The problem here is a mixed surface. The target, the plant desiccation-related protein At2g46140, offers greasy side chains such as F165, F166, M120 and V49, and between them charged K121 and R51 and strand and loop backbone that can take hydrogen bonds. A binder has to bury the grease without leaving the polar groups unsatisfied. Everything said here about structure and binding was computed by a prediction model; none of it was measured in a laboratory.

Target sequence: MASADEKVVEEKASVISSLLDKAKGFFAEKLANIPTPEATVDDVDFKGVTRDGVDYHAKVSVKNPYSQSIPICQISYILKSATRTIASGTIPDPGSLVGSGTTVLDVPVKVAYSIAVSLMKDMCTDWDIDYQLDIGLTFDIPVVGDITIPVSTQGEIKLPSLRDFF

Starting binder, an 84-residue helical minibinder: GYRERIRELRERFYEQLAATDNPKLQRAVQRLLDALERGGPGGRREIREAFIEFLDELEENYDENPDLFVRLFDDILRFFERRD

Computed backbone of the complex, before any changes:
């Protein structure tokens, strides 16, 4: 089960990573002259455990420079701990950006429970575990069409009470 | 404080294990709670070892009782996330 979960996550991450790399190149070259939504990751929170895995939610603020509402076609994500991919996924049809404003998106990130257990075991020997979260936001921009905007954040996985035990 | 947090965790774990027929998981939970409660200078290795055993038994129990897995794993993660 752990091995199968890891293979599925790594295969999804490879596809998503390729799309994000293409989007970053396209964004840098083609969109410099076109107003595009601006995105930042505000926060990444632990939300709980379910039968499907451990849930984290990333809050992403997106500023829409157009007066029109902009449809969001999909949200894709990759979560890594050091060099290890621990979650990846795609959320279809997550709604719209409000016109001339900022929309806060809630991006659910799910870590398979076998991967979460393995990560917790690793934290017992190295409690300072870094993460990187890469998010791709695909919008239907007026006249231009579908555009993917990459946004990334990094941090440390911190369990303050765990440090007190070790 | 810390003693109160462990008492609360022990109550939740015992409540959730009350109807289980899984002696390996019960022993792993007991070992973990005892190690957390002892907590002295020589106890950190014991806590780590007990926690790893707890995670192993929890993972092995998933297919038979996924709800129990979810509750115990959620409880221990929240215990470590609390900054009180």
């Amino acid at each position: 089960m752990a091995s199968a979960d890891e293979k599925v996550v790594e295969e999804k991450a490879s596809v998503i990573s390729s799309l994000l790399d293409k989007a970053k190149g396209f964004f840098a070259e083609k969109l410099a002259n076109i107003p595009t939504p601006e995105a930042t990751v505000d926060d990444v929170d632990f939300k709980g455990v379910t039968r499907d895995g451990v849930d984290y939610h990333a809050k992403v603020s997106v500023k829409n420079p157009y007066s029109q509402s902009i449809p969001i076609c999909q949200i894709s994500y990759i979560l890594k701990s050091a060099t290890r991919t621990i979650a990846s996924g795609t959320i279809p049809d997550p709604g719209s950006l409000v016109g001339s404003g900022t929309t806060v998106l809630d991006v659910p990130v799910k870590v398979a429970y076998s991967i979460a257990v393995s990560l917790m075991k690793d934290m017992c020997t190295d409690w300072d575990i870094d993460y990187q979260l890469d998010i791709g936001l695909t919008f239907d921009i007026p006249v231009v069409g579908d555009i993917t905007i990459p946004v990334s954040t990094q941090g440390e996985i911190k369990l303050p009470s765990l440090r007190d035990f070790f | 404080g810390y003693r109160e947090r462990i008492r609360e965790l022990r109550e939740r774990f015992y409540e959730q294990l009350a109807a289980t027929d899984n002696p390996k998981l019960q022993r792993a939970v007991q070992r973990l709670l005892d190690a957390l409660e002892r907590g002295g200078p020589g106890g950190r290795r014991e806590i780590r070892e007990a926690f790893i055993e707890f995670l192993d038994e929890l993972e092995e129990n998933y297919d038979e009782n996924p709800d129990l897995f979810v509750r115990l794993f959620d409880d221990i993660l929240r215990f470590f996330e609390r900054r009180d």

In the starting model, helices 3 and 4 of the binder did most of the work. F73 and L77 sat in the grease around M120, F80 reached F165, and D56, E59 and D67 paired with the target's K121 and R51. Each variant below was built on the best design so far.

### L77→Y

L77, on helix 4, rested against the target's F46, V54 and M120. The edit put a larger, polar-tipped ring there.

In simulations of the complex, the L77→Y variant was predicted to bind about as favorably as the best design so far, which stayed as it was. Y77 kept F46 and M120, gave up V54, reached L159 and hydrogen-bonded to the target's Y56. Perhaps the new contacts paid for the lost one.

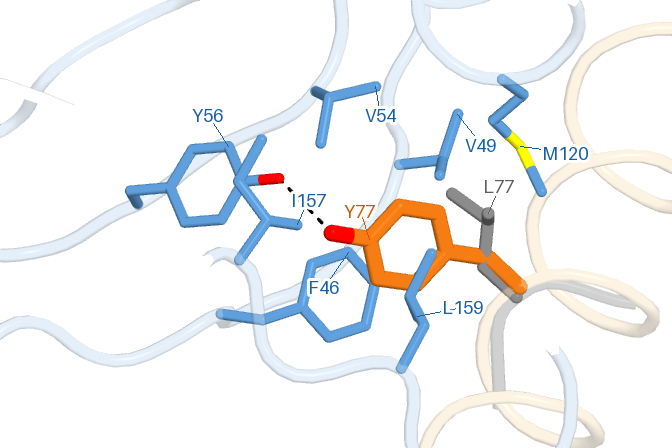
L77→Y beside the target's F46, V54, M120 and L159, with the old side chain in gray, the new one in orange and the target's residues in blue. Only one of the repeated predictions is pictured each time, with dashes for its possible hydrogen bonds; only those that persist from model to model count as bonds in the text.

### Y62→F, F69→M and R83→P

Y62, on helix 3, touched the target's Y113 and hydrogen-bonded to the backbone of R51. F69, on helix 4, lay against Y113 and V117, and R83, in the C-terminal loop, against P160.

When the three edits were introduced together, predicted binding improved, and the variant became the best design so far. The contacts don't explain why. F62 kept Y113 but lost the hydrogen bond, while M69 and P83 made only slight contact with the target. F73 did gain Y113. Nothing here shows which edit helped.

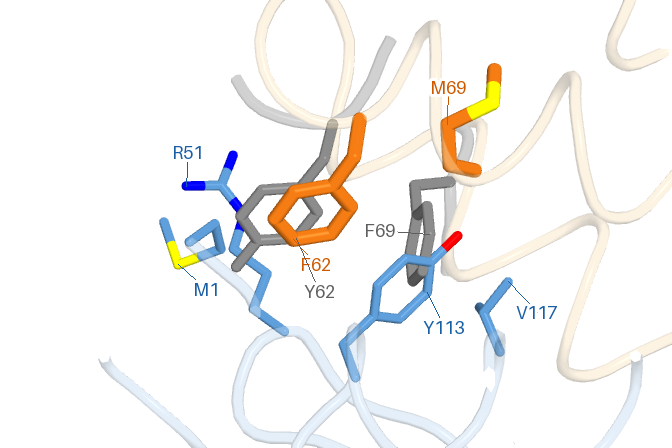
Y62→F and F69→M near the target's R51, Y113 and V117.

### V70→A, F80→L and E81→A

All three sit on helix 4. V70 covered the target's V49, T50 and R51; F80 touched L162 and F165, with its own backbone bonded to S161; E81 only grazed the surface.

With these edits, the binder was predicted to bind about as strongly as before, so they were not carried forward. A70 kept V49 and T50, L80 kept only L162, and A81 had no steady contact. F51 and F62 picked up M120 and R51, which may have offset the trimming.

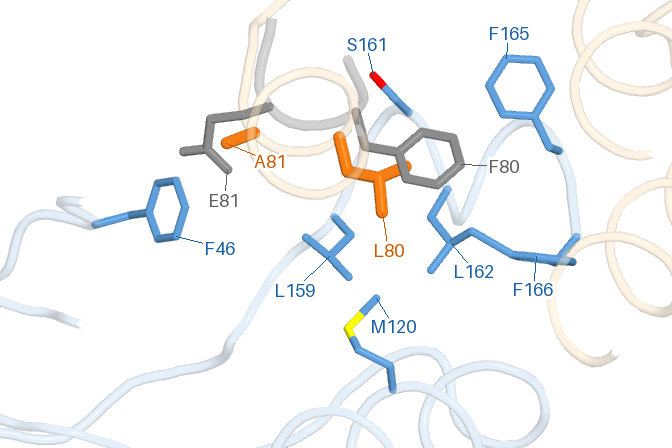
F80→L and E81→A near the target's S161, L162 and F165.

### Y14→D, F73→L and F80→L

Y14, on helix 1, had no steady contact with the target. F73 was buried among V49, Y113, A116, V117 and M120, and F80 again held L162 and F165.

The best design so far was matched, not outperformed, as a predicted binder, and it stayed in place. L73 kept V49, Y113 and M120 but lost A116 and V117; L80 kept both of its side-chain partners. F51 gained M120, possibly a partial repayment for the smaller residue at 73.

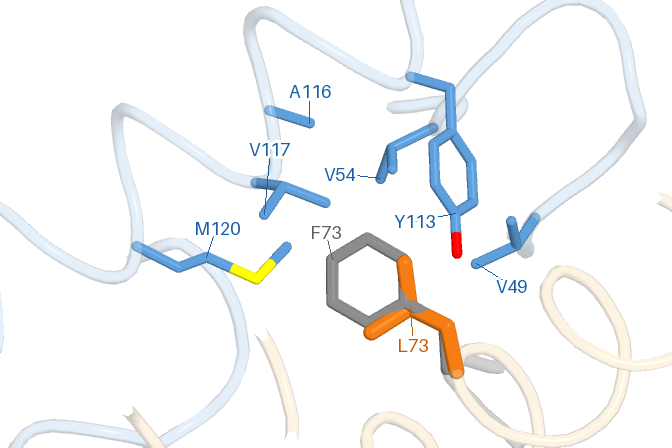
F73→L among the target's V49, Y113, A116, V117 and M120.

### L77→F

This edit returned to L77, still against F46, V54 and M120, and tried a ring without tyrosine's hydroxyl.

In simulations, the L77→F variant was predicted to bind less favorably than the best design so far, which was kept. Like Y77, F77 traded V54 for L159. Unlike Y77, it had no hydroxyl to hydrogen-bond with Y56, which may be why one ring was tolerated and the other was not.

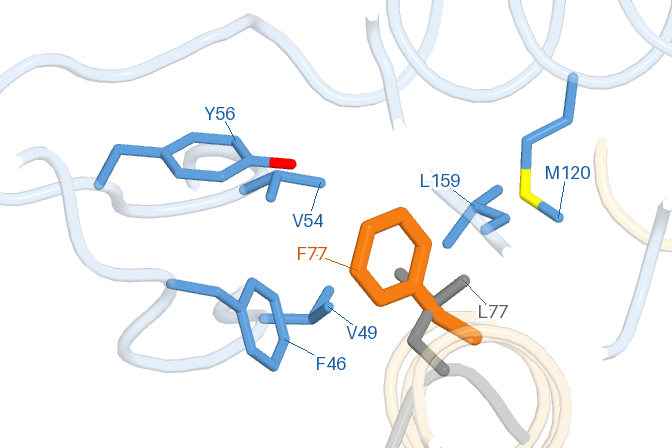
L77→F beside the target's F46, V54, M120 and L159.

### I47→N

I47, on helix 3, lay against the target's F166, near the C-terminal end of the chain. The edit swapped a greasy side chain for a small polar one.

When I47→N was introduced, predicted binding improved, and N47 was carried forward. Its side chain hydrogen-bonded to the backbone of F165 and also touched that residue. Around it, L32 and A35 gained F165, while Y2, R44 and F79 lost it; R44 hydrogen-bonded to the backbone of F166 instead. A likely reason is that asparagine can satisfy a polar backbone group that isoleucine cannot.

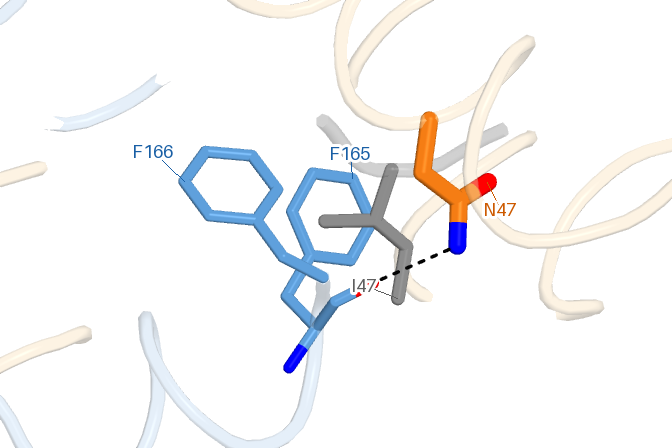
I47→N near the target's F165 and F166.

### F73→L

Now F73→L was tried alone. In the best design so far, F73 touched V49, V54, Y113, A116, V117 and M120, more target residues than any other binder side chain.

With this edit, the binder was predicted to bind less strongly, and F73 stayed. L73 held only V49, Y113 and M120. The smaller side chain probably filled the pocket less well. The same edit had passed without a predicted loss in the earlier triple, but it had companions there and position 47 was still isoleucine.

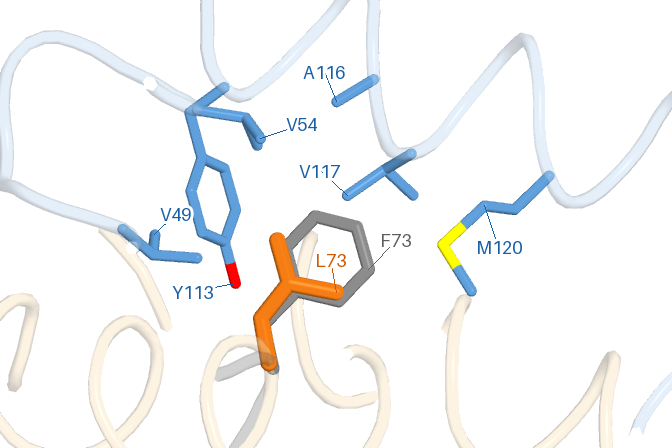
F73→L, on its own, among the target's V49, V54, A116, V117 and M120.

### F79→L and F80→M

F79, near the end of helix 4, only brushed S161. Its neighbor F80 lay against L159, S161, L162 and F165, and its backbone hydrogen-bonded with that of S161.

The best design so far was by far the better predicted binder, and neither edit was kept. L79 had no steady contact. M80 held L162 and F165 and added F166, but lost L159, S161 and the backbone bond. L32 and A35 also let go of F165. Losing two aromatic rings at once may have loosened this corner, though the pair can't be separated.

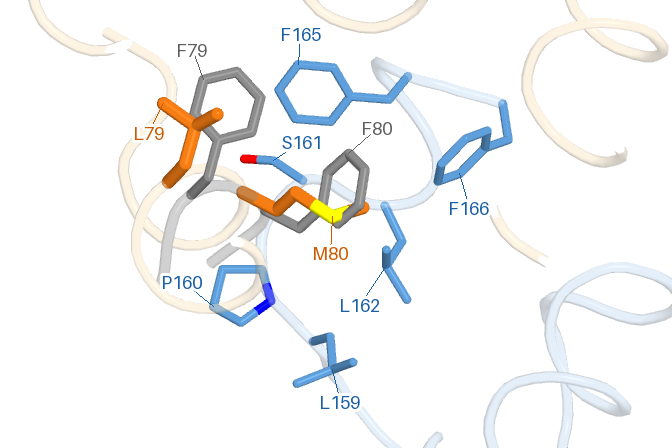
F79→L and F80→M near the target's S161, L162, F165 and F166.

### D74→S and R78→V

These helix 4 residues face a strand of the target. The D74 side chain hydrogen-bonded to the backbone of V49, and the R78 side chain to the backbone of K47 while lying against F46.

In simulations, this variant was predicted to bind far less favorably than the best design so far, which was retained. S74 still touched V49 but without the hydrogen bond, and V78 made only slight contact with F46. Two polar links to the strand were gone, the likeliest reason for the drop.

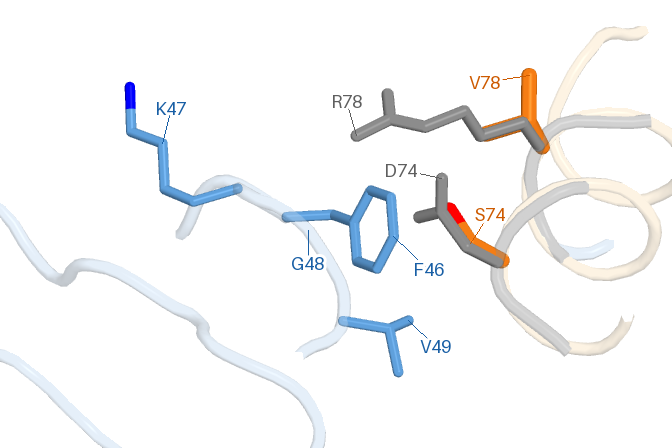
D74→S and R78→V along the target's F46, K47 and V49.

### R48→A and R78→E

R48, on helix 3, rested against F166. R78 was as before, against F46 and hydrogen-bonded to the backbone of K47.

When both edits were introduced, predicted binding fell sharply, and both arginines stayed. A48 still touched F166 and E78 still touched F46, but the hydrogen bond to K47 was lost, as it had been with V78. That shared loss points toward R78, though neither pair isolates it.

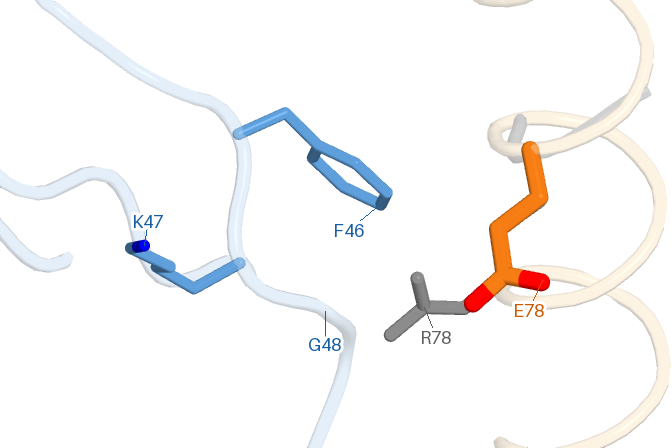
R78→E near the target's F46 and K47.

### F62→H and V70→A

F62 touched Y113 and made no hydrogen bond. V70 covered V49, T50 and R51.

With these two edits, the binder was predicted to bind more strongly, and both were carried forward. H62 kept Y113 and hydrogen-bonded to the backbone of R51, while A70 kept V49 and T50 but lost R51. Histidine offers both a ring and polar nitrogens, which may suit this spot, but the edits were never separated.

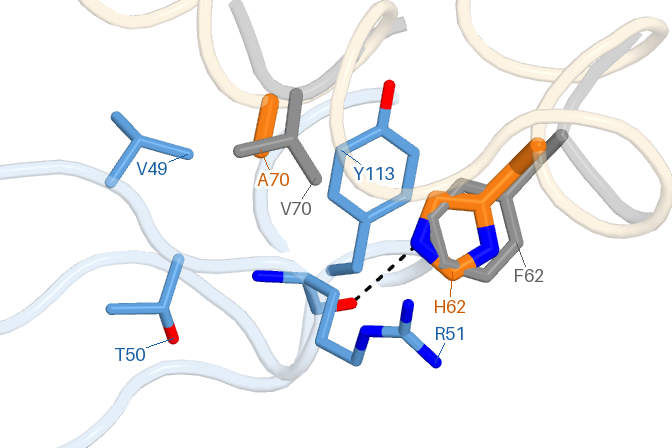
F62→H and V70→A near the target's V49, T50, R51 and Y113.

### N47→R and F80→L

N47 held F165 by its side-chain hydrogen bond to the backbone and by direct contact. F80 touched S161, L162 and F165.

The best design so far was matched as a predicted binder, and it remained the reference. R47 kept the hydrogen bond but leaned on F166 instead. L80 touched L159, S161, L162 and F166, and kept its backbone bond to S161. The surviving hydrogen bonds may be why little changed.

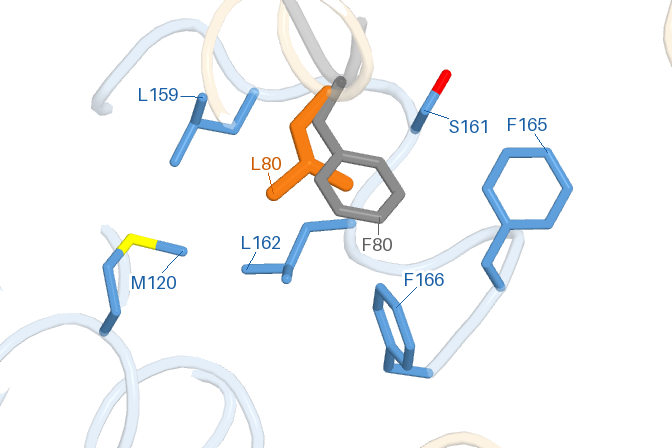
F80→L near the target's L159, S161, L162, F165 and F166.

### D56→E

D56, on helix 3, formed a salt bridge with the target's K121. The edit kept the charge and lengthened the side chain.

In simulations, the D56→E variant was predicted to bind about as favorably as the best design so far, and D56 stayed. E56 made only slight contact with K121. E59 also pairs with that lysine, which may have softened the loss.

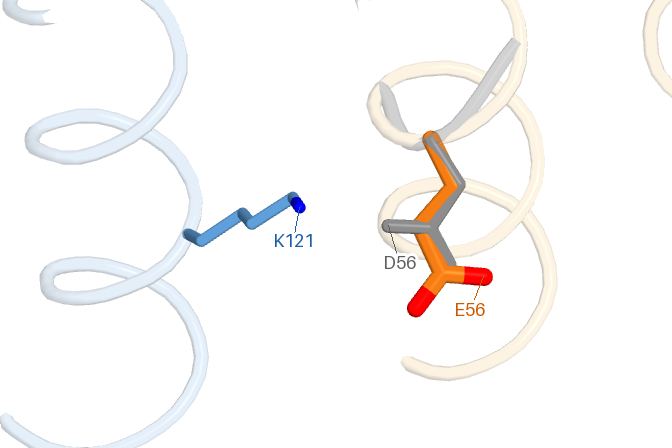
D56→E beside the target's K121.

### E81→A

E81, late in helix 4, made only light contact with F46, K158, L159 and P160. The edit removed its charge and most of its side chain.

When E81→A was introduced, predicted binding held steady, and the best design so far was unchanged. A81 still grazed K158, L159 and P160. A side chain that did so little probably had little to lose.

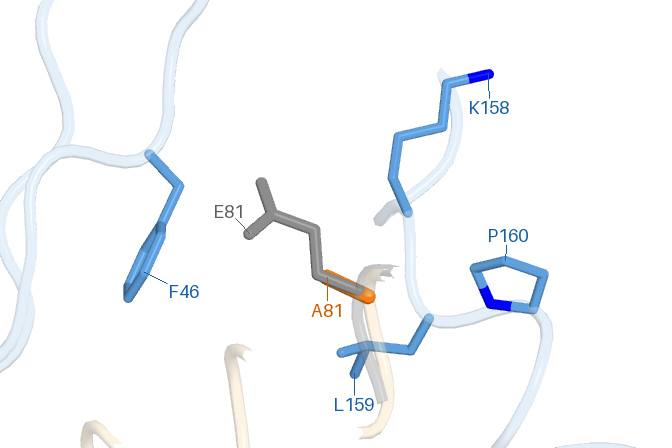
E81→A near the target's F46, K158, L159 and P160.

### R5→F, L32→H and E81→Q

R5, on helix 1, only skimmed S161. L32, on helix 2, lay against F165, and E81 was in light contact as before.

With these edits, the binder was predicted to bind less strongly, and none was kept. F5 gained S161 and F165, but H32 had no steady contact, and A35, L36 and N47 all lost F165. Q81 touched what E81 had. Replacing greasy L32 with a more polar residue may have hurt, though the trio doesn't prove it.

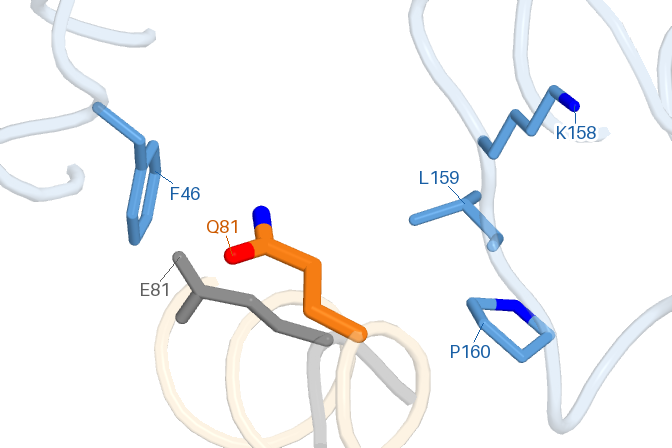
E81→Q near the target's F46, K158, L159 and P160.

### R48→H

The R48 side chain hydrogen-bonded to the backbone of C124 and lay against C124 and F166.

The best design so far was matched as a predicted binder, and R48 was kept. H48 retained the hydrogen bond and F166 but lost its packing against C124; nearby, I52 gained K121. Keeping the polar link probably mattered most.

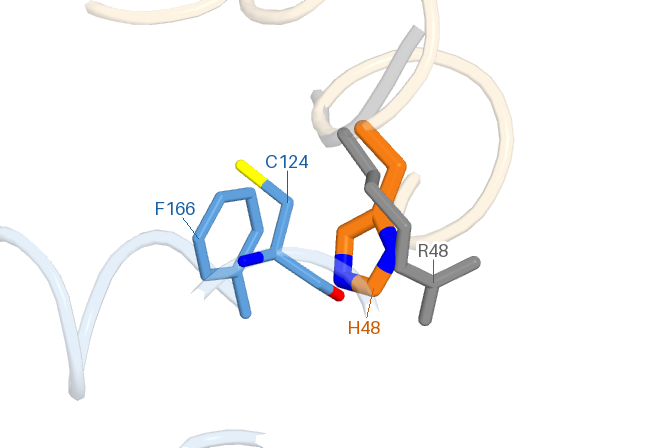
R48→H near the target's C124 and F166.

### What this target wants

The overall best was the variant that brought in H62 and A70. It differs from the start by I47→N, Y62→H, F69→M, V70→A and R83→P, and was predicted to bind far better.

Final sequence: GYRERIRELRERFYEQLAATDNPKLQRAVQRLLDALERGGPGGRRENREAFIEFLDELEENHDENPDLMARLFDDILRFFERPD

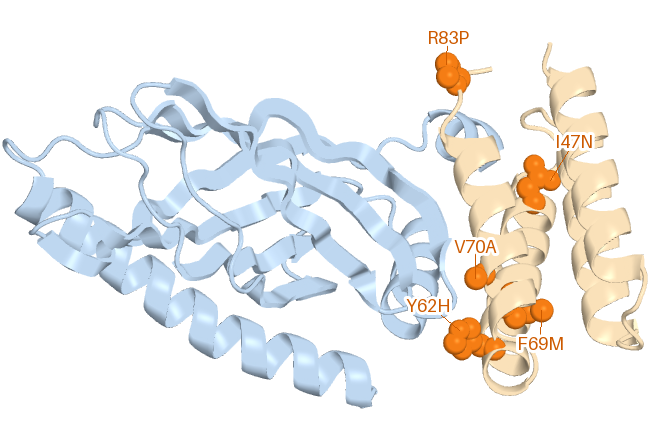
The whole final complex, with the target in pale blue, the binder in pale orange and the side chains that differ from the start as orange spheres.

The predictions favor a large aromatic at 73, in the pocket around V49, A116 and M120; leucine alone there lowered predicted binding. They favor leucine at 77, where tyrosine was tolerated and phenylalanine was not. At 47 they favor a side chain that can hydrogen-bond to the backbone of F165, as asparagine does, over isoleucine.

Along the strand, D74 and R78 look worth keeping for their bonds to the backbone of V49 and K47, though each was changed only alongside another edit. At 80, leucine passed in three combinations, while methionine appeared only in a pair that did badly. Histidine at 62 and alanine at 70 arrived together, so their credit is shared. Acids at 56, 59 and 67 suit K121 and R51, and position 81 seems free to vary. What the predictions most advise against is trading away the side-chain hydrogen bonds at 74 and 78, or shrinking the residue at 73 that fills the target's greasy pocket.